The starting design was an 88-residue helical minibinder set against a DinB-like domain-containing protein from Cytophagales.

Target sequence: MKNSLIKQFDLTLDIRNNVLKSLEQEDILFKIPESFNNHILWNAGHLMATHQMLLYSFSGSKERLDADFIKKYAKGTIPEEGVNQNDLVYVKENLIASVNQAKQDYESGYFGAYKSLTTSFGTTLASVEDAVQYIVLHEAMHYGQIKMLEKLLI

Starting binder sequence: SASEEAKEIARRLLSLLEKAEKNGGKSSKEDRKELKRILDEIEEIEDKLSPQEFMFLFSHAQAFKIAAKSGIFPLVLREFIRRLRKFL

A model of the two together, with the target as the first chain:
């Protein structure tokens, strides 16, 4: 179980490396195509914010990323108008680092008692271990959205 | 409300997920090849799909490919299946 869960962190890292590559196309990161409500940078920030919420906030543990950043990119938000170069730098600096920190925090017993939540499809996340597994799905989904946005904007 | 082209792809993905469920989260070599064919087809017929259909199908197929590398845990597999069934 623990080795299999460590593999799930590694899958998230693989996704984050691909997202980081997508962030190299800086001229399209803040463009919102017609009929959409967000952009590439928002999706990269959102997967980081959700990762913090599902692992730290729901385990009663102090988040490792800035609270204002997490709030800005949380579920249900929309992008600020215009380019935010500071957020782009923050995302680039923390995409990989935040997953490595979460892996270390899991191994060291940092996470507290998990406050269960139910996804919109009826799946209950009752532990940090459940959240780690769900995060792979959530981040792969947002990576797919990033790839679609690239196709529309290139 | 989803197009018939999108539904056909979703049924193929769902079939592969249901087979993985019966095999303890593992996919056969033949099923992994079919998943690759599905990913290729989604891109080939992009112009026949709405942006929302493309995003849903591509994201789920890509997520499946990633999750299958280490064997899909039951919680993740149930979530995939639920999402595909709701799409249909």
């Amino acid at each position: 179980m623990k080795n299999s869960l460590i593999k799930q962190f590694d899958l998230t890292l693989d996704i984050r490396n691909n997202v980081l590559k997508s962030l190299e196309q800086e001229d399209i990161l803040f463009k919102i195509p017609e009929s959409f409500n967000n952009h590439i940078l928002w999706n990269a920030g959102h997967l980081m914010a959700t990762h913090q919420m599902l692992l730290y906030s729901f385990s009663g543990s102090k988040e490792r990323l800035d609270a204002d950043f997490i709030k800005k990119y949380a579920k249900g938000t929309i992008p600020e108008e215009g380019v935010n170069q500071n957020d782009l730098v923050y995302v680039k600096e923390n995409l990989i680092a935040s997953v490595n920190q979460a892996k270390q925090d899991y191994e060291s017993g940092y996470f507290g008692a998990y406050k269960s939540l139910t996804t919109s499809f009826g799946t209950t996340l009752a532990s940090v271990e459940d959240a780690v597994q769900y995060i792979v799905l959530h981040e792969a989904m947002h990576y797919g959205q990033i790839k679609m946005l690239e196709k529309l904007l290139i | 409300s989803a197009s018939e082209e999108a539904k056909e792809i979703a049924r193929r993905l769902l079939s592969l997920l249901e087979k993985a469920e019966k095999n303890g989260g593992k996919s056969s070599k033949e099923d992994r090849k079919e998943l690759k064919r599905i990913l290729d087809e989604i891109e080939e017929i992009e112009d026949k799909l709405s942006p929302q259909e493309f995003m849903f199908l591509f994201s789920h197929a890509q997520a499946f490919k990633i999750a299958a590398k280490s064997g899909i845990f039951p919680l993740v597999l149930r979530e995939f299946i639920r999402r595909l069934r709701k799409f249909l």

The binder's third helix lay along the target from Phe36 and Lys151 at one end, past Met148 and Met141, to Leu11 at the other. The following loop and fourth helix covered the target's Gln133, Leu137 and Phe121, while the second helix supplied a salt bridge to its Lys151. All structures and binding outcomes here were computed, not measured.

The first mutant had tyrosine in place of the binder's loop residue Phe73 and glutamate in place of its fourth-helix Leu75. Predicted binding was weaker. Phe73 had touched the target's Ser4, Gln8 and Gln133, but tyrosine kept only Gln133. Leu75 had nestled against the target's Thr123, Leu125, Asp130 and Tyr134, whereas glutamate merely grazed Thr123. A negative charge may suit that partly greasy, partly acidic patch poorly.

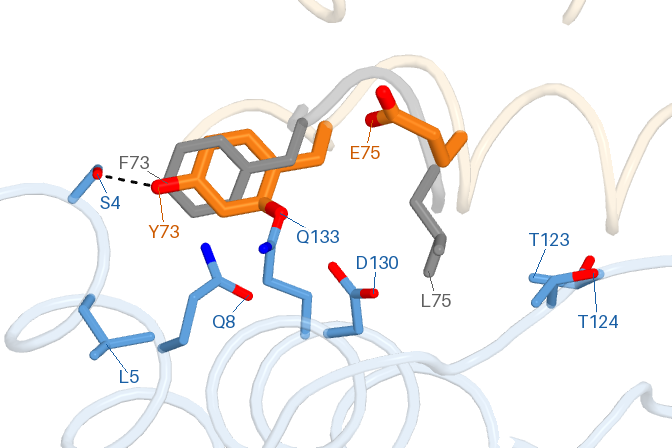
Tyrosine in place of Phe73 and glutamate in place of Leu75 near the target's Gln8, Thr123 and Gln133, with old side chains gray, new ones orange and target residues blue. Throughout, dashed lines are the polar contacts of just the one model drawn; the discussion ignores those that don't recur across predictions.

Asparagine in place of Met55, in the third helix, and phenylalanine in place of Val76, in the fourth, made predicted binding stronger. Asparagine kept methionine's contact with the target's Met148 and traded Gln145 for Phe36. Valine had touched the target's polar Gln133, while the larger ring rested on Leu137, a plausible hydrophobic gain. Either edit could have been responsible, and both were carried forward.

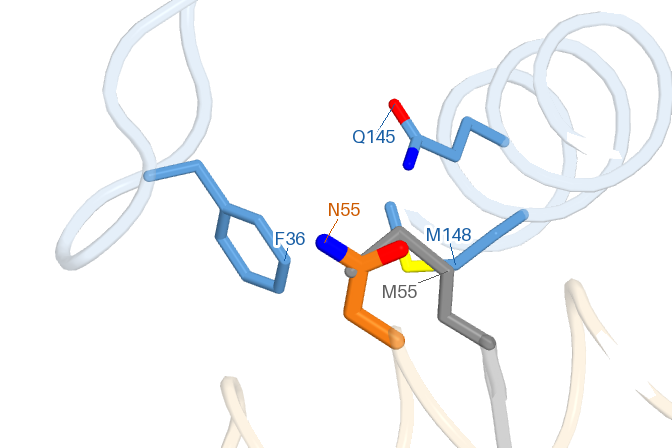
Asparagine in place of Met55, beside the target's Phe36, Gln145 and Met148.

Predicted binding weakened with glycine in place of second-helix Glu46 and tyrosine in place of third-helix Phe58. Glu46 had by then only brushed the target's Lys151 and Leu152, and glycine made no lasting contact. The ring at 58 kept the target's Lys147 but exchanged Met148 for Gly144. The binder shifted, and its Glu43 lost a salt bridge to Lys151. Glycine may have loosened the helix.

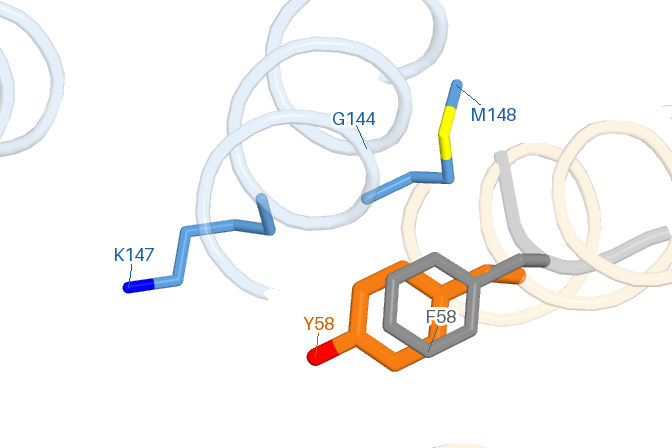
Tyrosine in place of Phe58, beside the target's Gly144, Lys147 and Met148.

With valine in place of third-helix Ile66 and histidine in place of fourth-helix Arg83, predicted binding was far weaker. Isoleucine had reached the target's Leu11, Ile15, Ala140 and Tyr143, but the shorter valine touched just Val136 and Ala140. Histidine stayed against the target's Phe121 without arginine's hydrogen bond to Tyr134, and the binder moved. Lost reach could have mattered at either site.

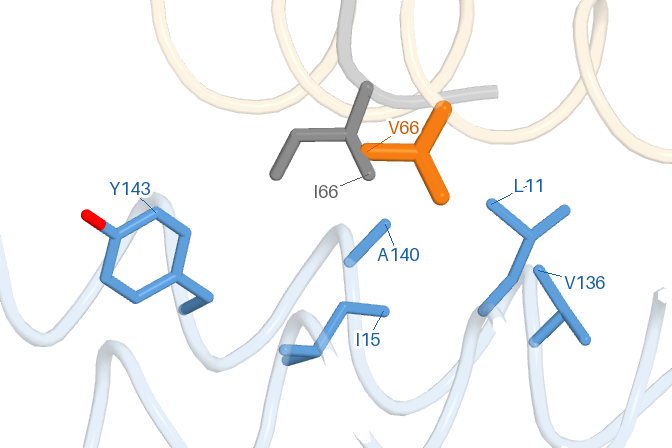
Valine in place of Ile66, among the target's Leu11, Ile15, Val136, Ala140 and Tyr143.

The next mutant, with tryptophan in place of third-helix His60 and tyrosine in place of Arg83, had much weaker predicted binding. His60 had touched the target's Met141, and Arg83 its Phe121 and Tyr134. The bulky rings might have crowded these surfaces, but the mutant could not be placed reliably, leaving its contacts unknown.

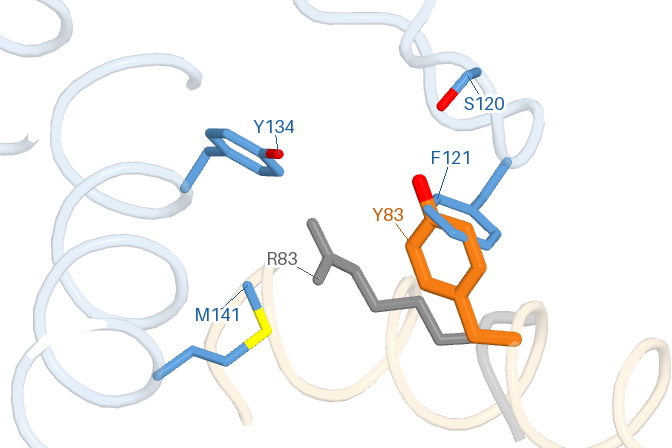
Tyrosine in place of Arg83, overlaid on the earlier pose near the target's Phe121 and Tyr134.

Lysine in place of Phe80 and arginine in place of Lys86, both in the fourth helix, left predicted binding far weaker. The original residues had leaned on the target's Leu137 and Phe121, respectively. No dependable pose emerged. Putting a charge beside leucine seemed a likelier cost than exchanging one basic residue for another.

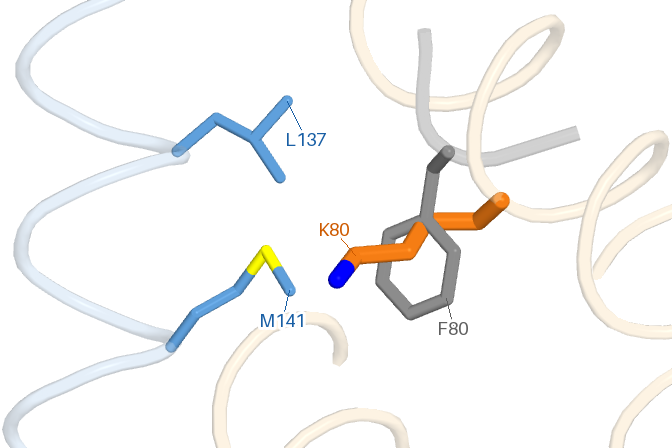
Lysine in place of Phe80, near the target's Leu137 and Met141.

Alanine in place of first-helix Leu17, together with tyrosine in place of Phe58, gave stronger predicted binding. Neither residue at 17 held a contact with the target. Tyrosine preserved the packing on the target's Lys147 and Met148 and added Lys151, which makes chemical sense: a ring can lie along lysine's carbon chain while its hydroxyl stays near water. Both edits were kept. The same tyrosine had fared differently alongside glycine at 46, so its companion edit evidently mattered.

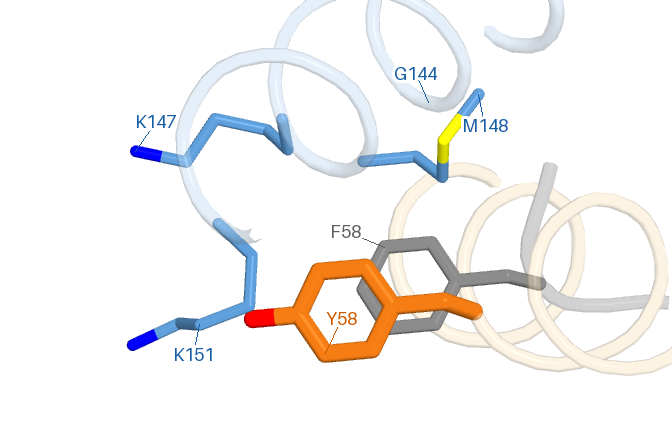
Tyrosine in place of Phe58, beside the target's Lys147, Met148 and Lys151.

Predicted binding became much weaker with arginine in place of Tyr58 and leucine in place of Phe73. The rings had covered the target's Lys147, Met148 and Lys151, and its Gln133, respectively. The mutant's placement was too uncertain to read, though arginine could have been repelled by the lysines.

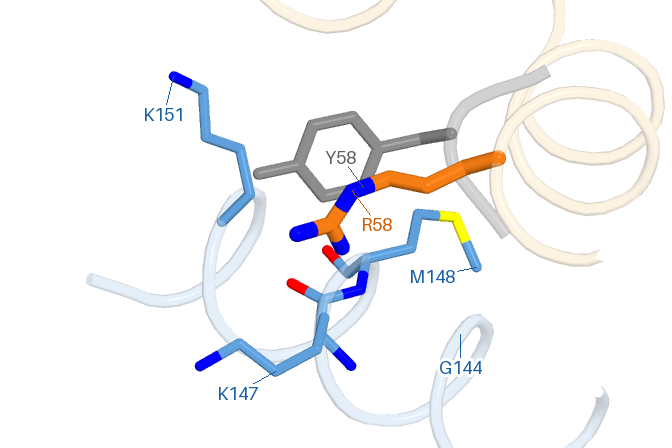
Arginine in place of Tyr58, near the target's Lys147, Met148 and Lys151.

Tryptophan in place of Glu46 and isoleucine in place of Phe76 yielded far weaker predicted binding. Tryptophan settled against the target's Lys151, where glutamate had only skimmed Leu152. Isoleucine kept the target's Leu137 but lost Ala140, which the ring had also reached, and the binder's Asn55 left the target's Phe36. The smaller side chain may have underfilled its hydrophobic patch.

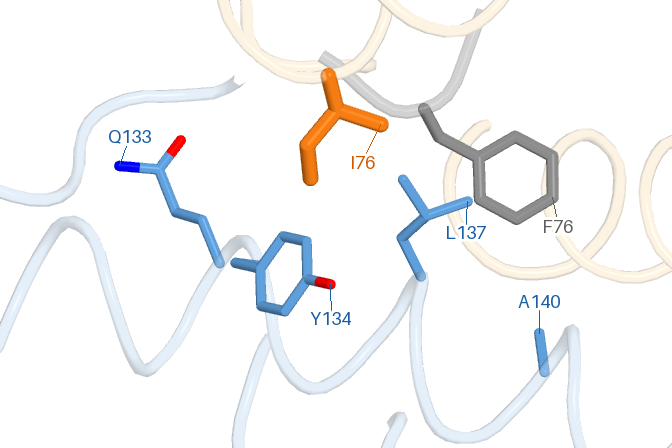
Isoleucine in place of Phe76, near the target's Leu137 and Ala140.

For aspartate in place of second-helix Glu43 and methionine in place of third-helix Ala63, predicted binding was stronger. Aspartate retained the salt bridge to the target's Lys151, and methionine touched its Ala140 and Met141, as alanine had. Methionine may have filled that space more fully, but the contacts did not explain the gain. This mutant became the best design so far.

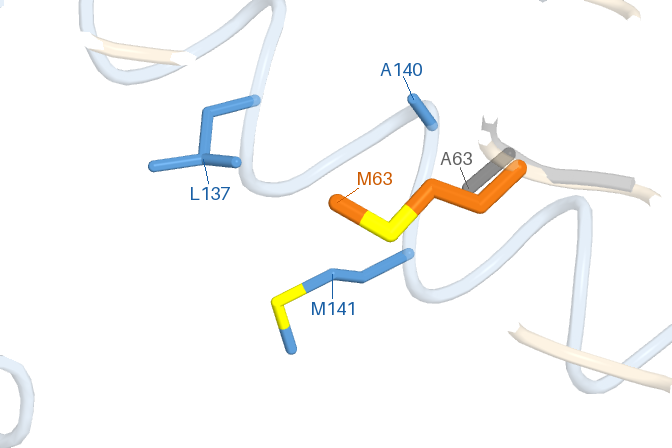
Methionine in place of Ala63, beside the target's Ala140 and Met141.

Valine in place of Ile66 and histidine in place of Arg83 were tried on this new background, and predicted binding was again far weaker. Valine kept the target's Ala140 but gave up Asn18 and Tyr143 for Val136. Histidine rested on the target's Phe121, which arginine now scarcely reached. With little contact left to lose at 83, the shortening at 66 looked the likelier cause.

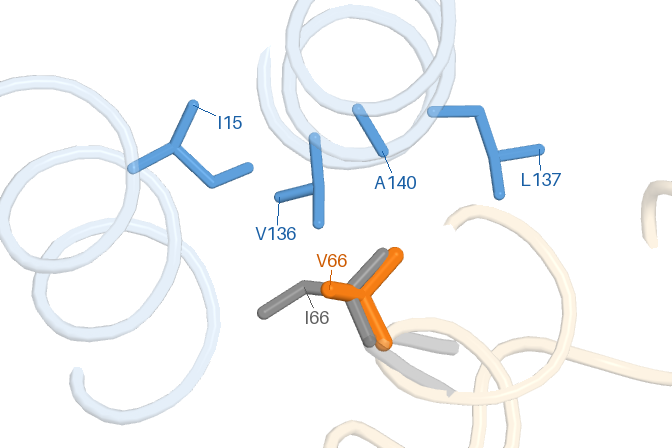
Valine in place of Ile66 near the target's Val136 and Ala140, with the earlier binder overlaid on the new pose.

A mutant with glycine in place of third-helix Ser70 and lysine in place of Phe73 showed much weaker predicted binding. Serine had sat against the target's Leu11, which glycine hardly touched, and the binder shifted. Lysine formed a salt bridge to the target's Asp130 but abandoned the ring's contacts with Gln133 and Val136. An exposed ion pair may have been poor compensation for that packing.

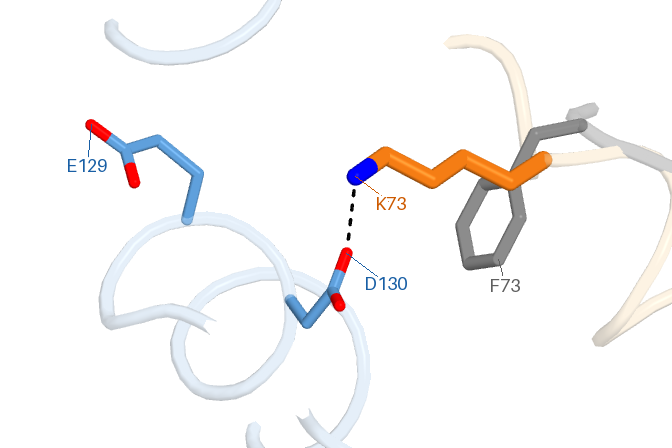
Lysine in place of Phe73 near the target's Glu129 and Asp130, with the earlier binder overlaid on the new pose.

Leucine in place of third-helix Lys69 and isoleucine in place of Phe80 also made predicted binding far weaker. Position 69 went from brushing the target's Asn18 to brushing its Lys7 and Leu11, and neither residue at 80 had a stable target contact. These local changes explained little, but the binder repositioned and its Asp43 lost the salt bridge to the target's Lys151.

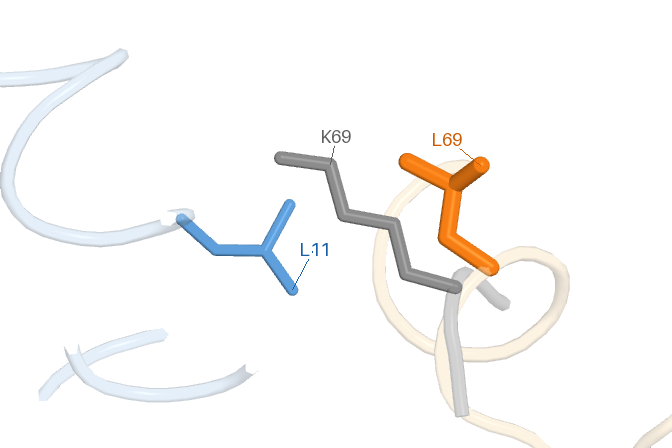
Leucine in place of Lys69 near the target's Leu11, with the earlier binder overlaid on the new pose.

Predicted binding was far weaker with valine in place of first-helix Leu16 and lysine in place of Phe73. Position 16 stayed clear of the target, though valine could have disturbed the binder's own fold. Lysine kept the target's Gln133 but lost Val136, and the binder's distant Phe54 parted from the target's Lys151 and Leu152.

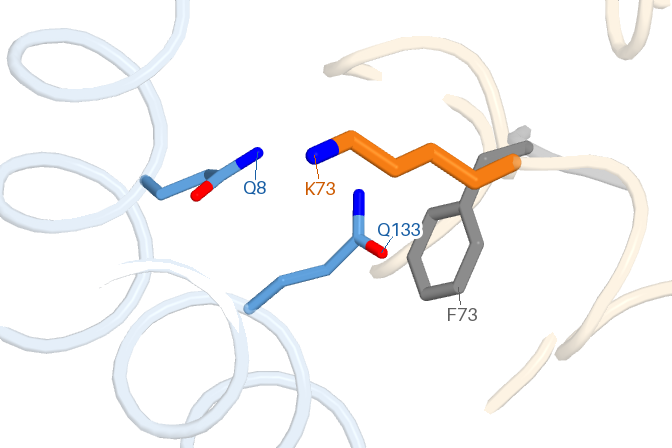
Lysine in place of Phe73 near the target's Gln8 and Gln133, with the earlier binder overlaid on the new pose.

Asparagine in place of Tyr58 and valine in place of Phe76 led to much weaker predicted binding. No trustworthy pose was found. Small side chains probably could not cover what the rings had: the target's Lys147, Met148 and Lys151 at one site, and its Leu137 and Ala140 at the other.

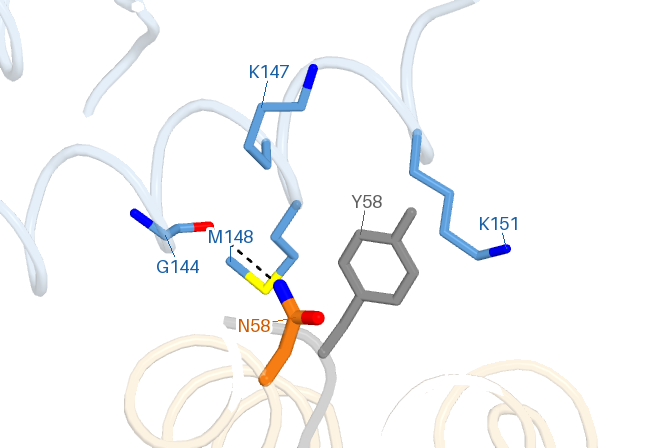
Asparagine in place of Tyr58, near the target's Lys147, Met148 and Lys151.

With lysine in place of Phe73 and histidine in place of Arg83, predicted binding was again far weaker, and the binder's position was uncertain. Arg83 had only grazed the target's Phe121 and Met141, so losing the ring against its Gln133 and Val136 seemed the more probable cause.

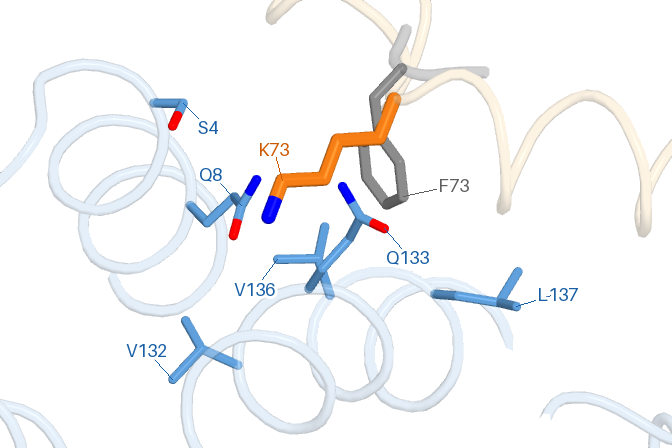
Lysine in place of Phe73, overlaid on the earlier pose near the target's Gln133 and Val136.

Glutamate in place of Met63 and tryptophan in place of Ile66 left predicted binding about the same. Glutamate touched the target's Ala140 and Met141, as methionine had. Tryptophan kept the target's Ala140 and Tyr143, traded Asn18 for Leu11 and Ile15, and hydrogen-bonded to Asp14. A gain there might have offset a cost from the new charge, or both edits might have been neutral. Neither was kept.

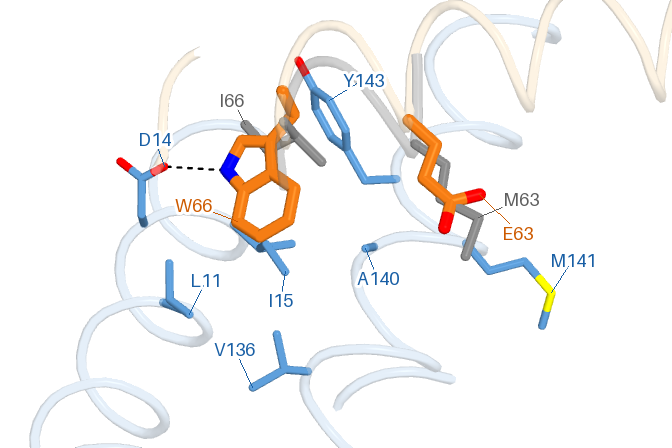
Tryptophan in place of Ile66 and glutamate in place of Met63, near the target's Asp14, Ile15, Ala140 and Met141.

The best design overall carried Ala17, Asp43, Asn55, Tyr58, Met63 and Phe76. Its predicted binding was far stronger than the starting design's, and its interface was modelled with confidence.

Final binder sequence: SASEEAKEIARRLLSLAEKAEKNGGKSSKEDRKELKRILDEIDEIEDKLSPQEFNFLYSHAQMFKIAAKSGIFPLFLREFIRRLRKFL

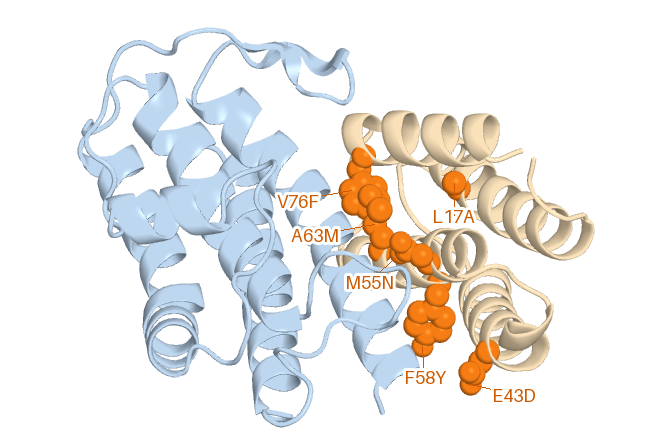
The final complex, with the target pale blue, the binder pale orange and side chains that differ from the start as orange spheres.

Because edits came in pairs, preferences at single positions remained inferences. Along the binder's third helix, the predictions favored aromatic rings at 54 and 58 over the target's Met148 and Lys151, asparagine at 55 hydrogen-bonding to its Gln145, and an acidic residue at 43 in the neighboring helix to pair with Lys151. Binder position 63 accommodated methionine, and perhaps glutamate, against the target's Ala140 and Met141, while 66 appeared to need a hydrophobic side chain of at least isoleucine's size. Farther along, the predictions favored phenylalanine at 73 against the target's Gln133 and Val136, leucine at 75 beside its Thr123, and phenylalanine at 76 over its Leu137 and Ala140. They argued against shrinking the side chains at 58, 66 or 76, placing positive charge at 58, 73 or 80, introducing glycine into the contacting helices, and replacing Arg83 with a ring.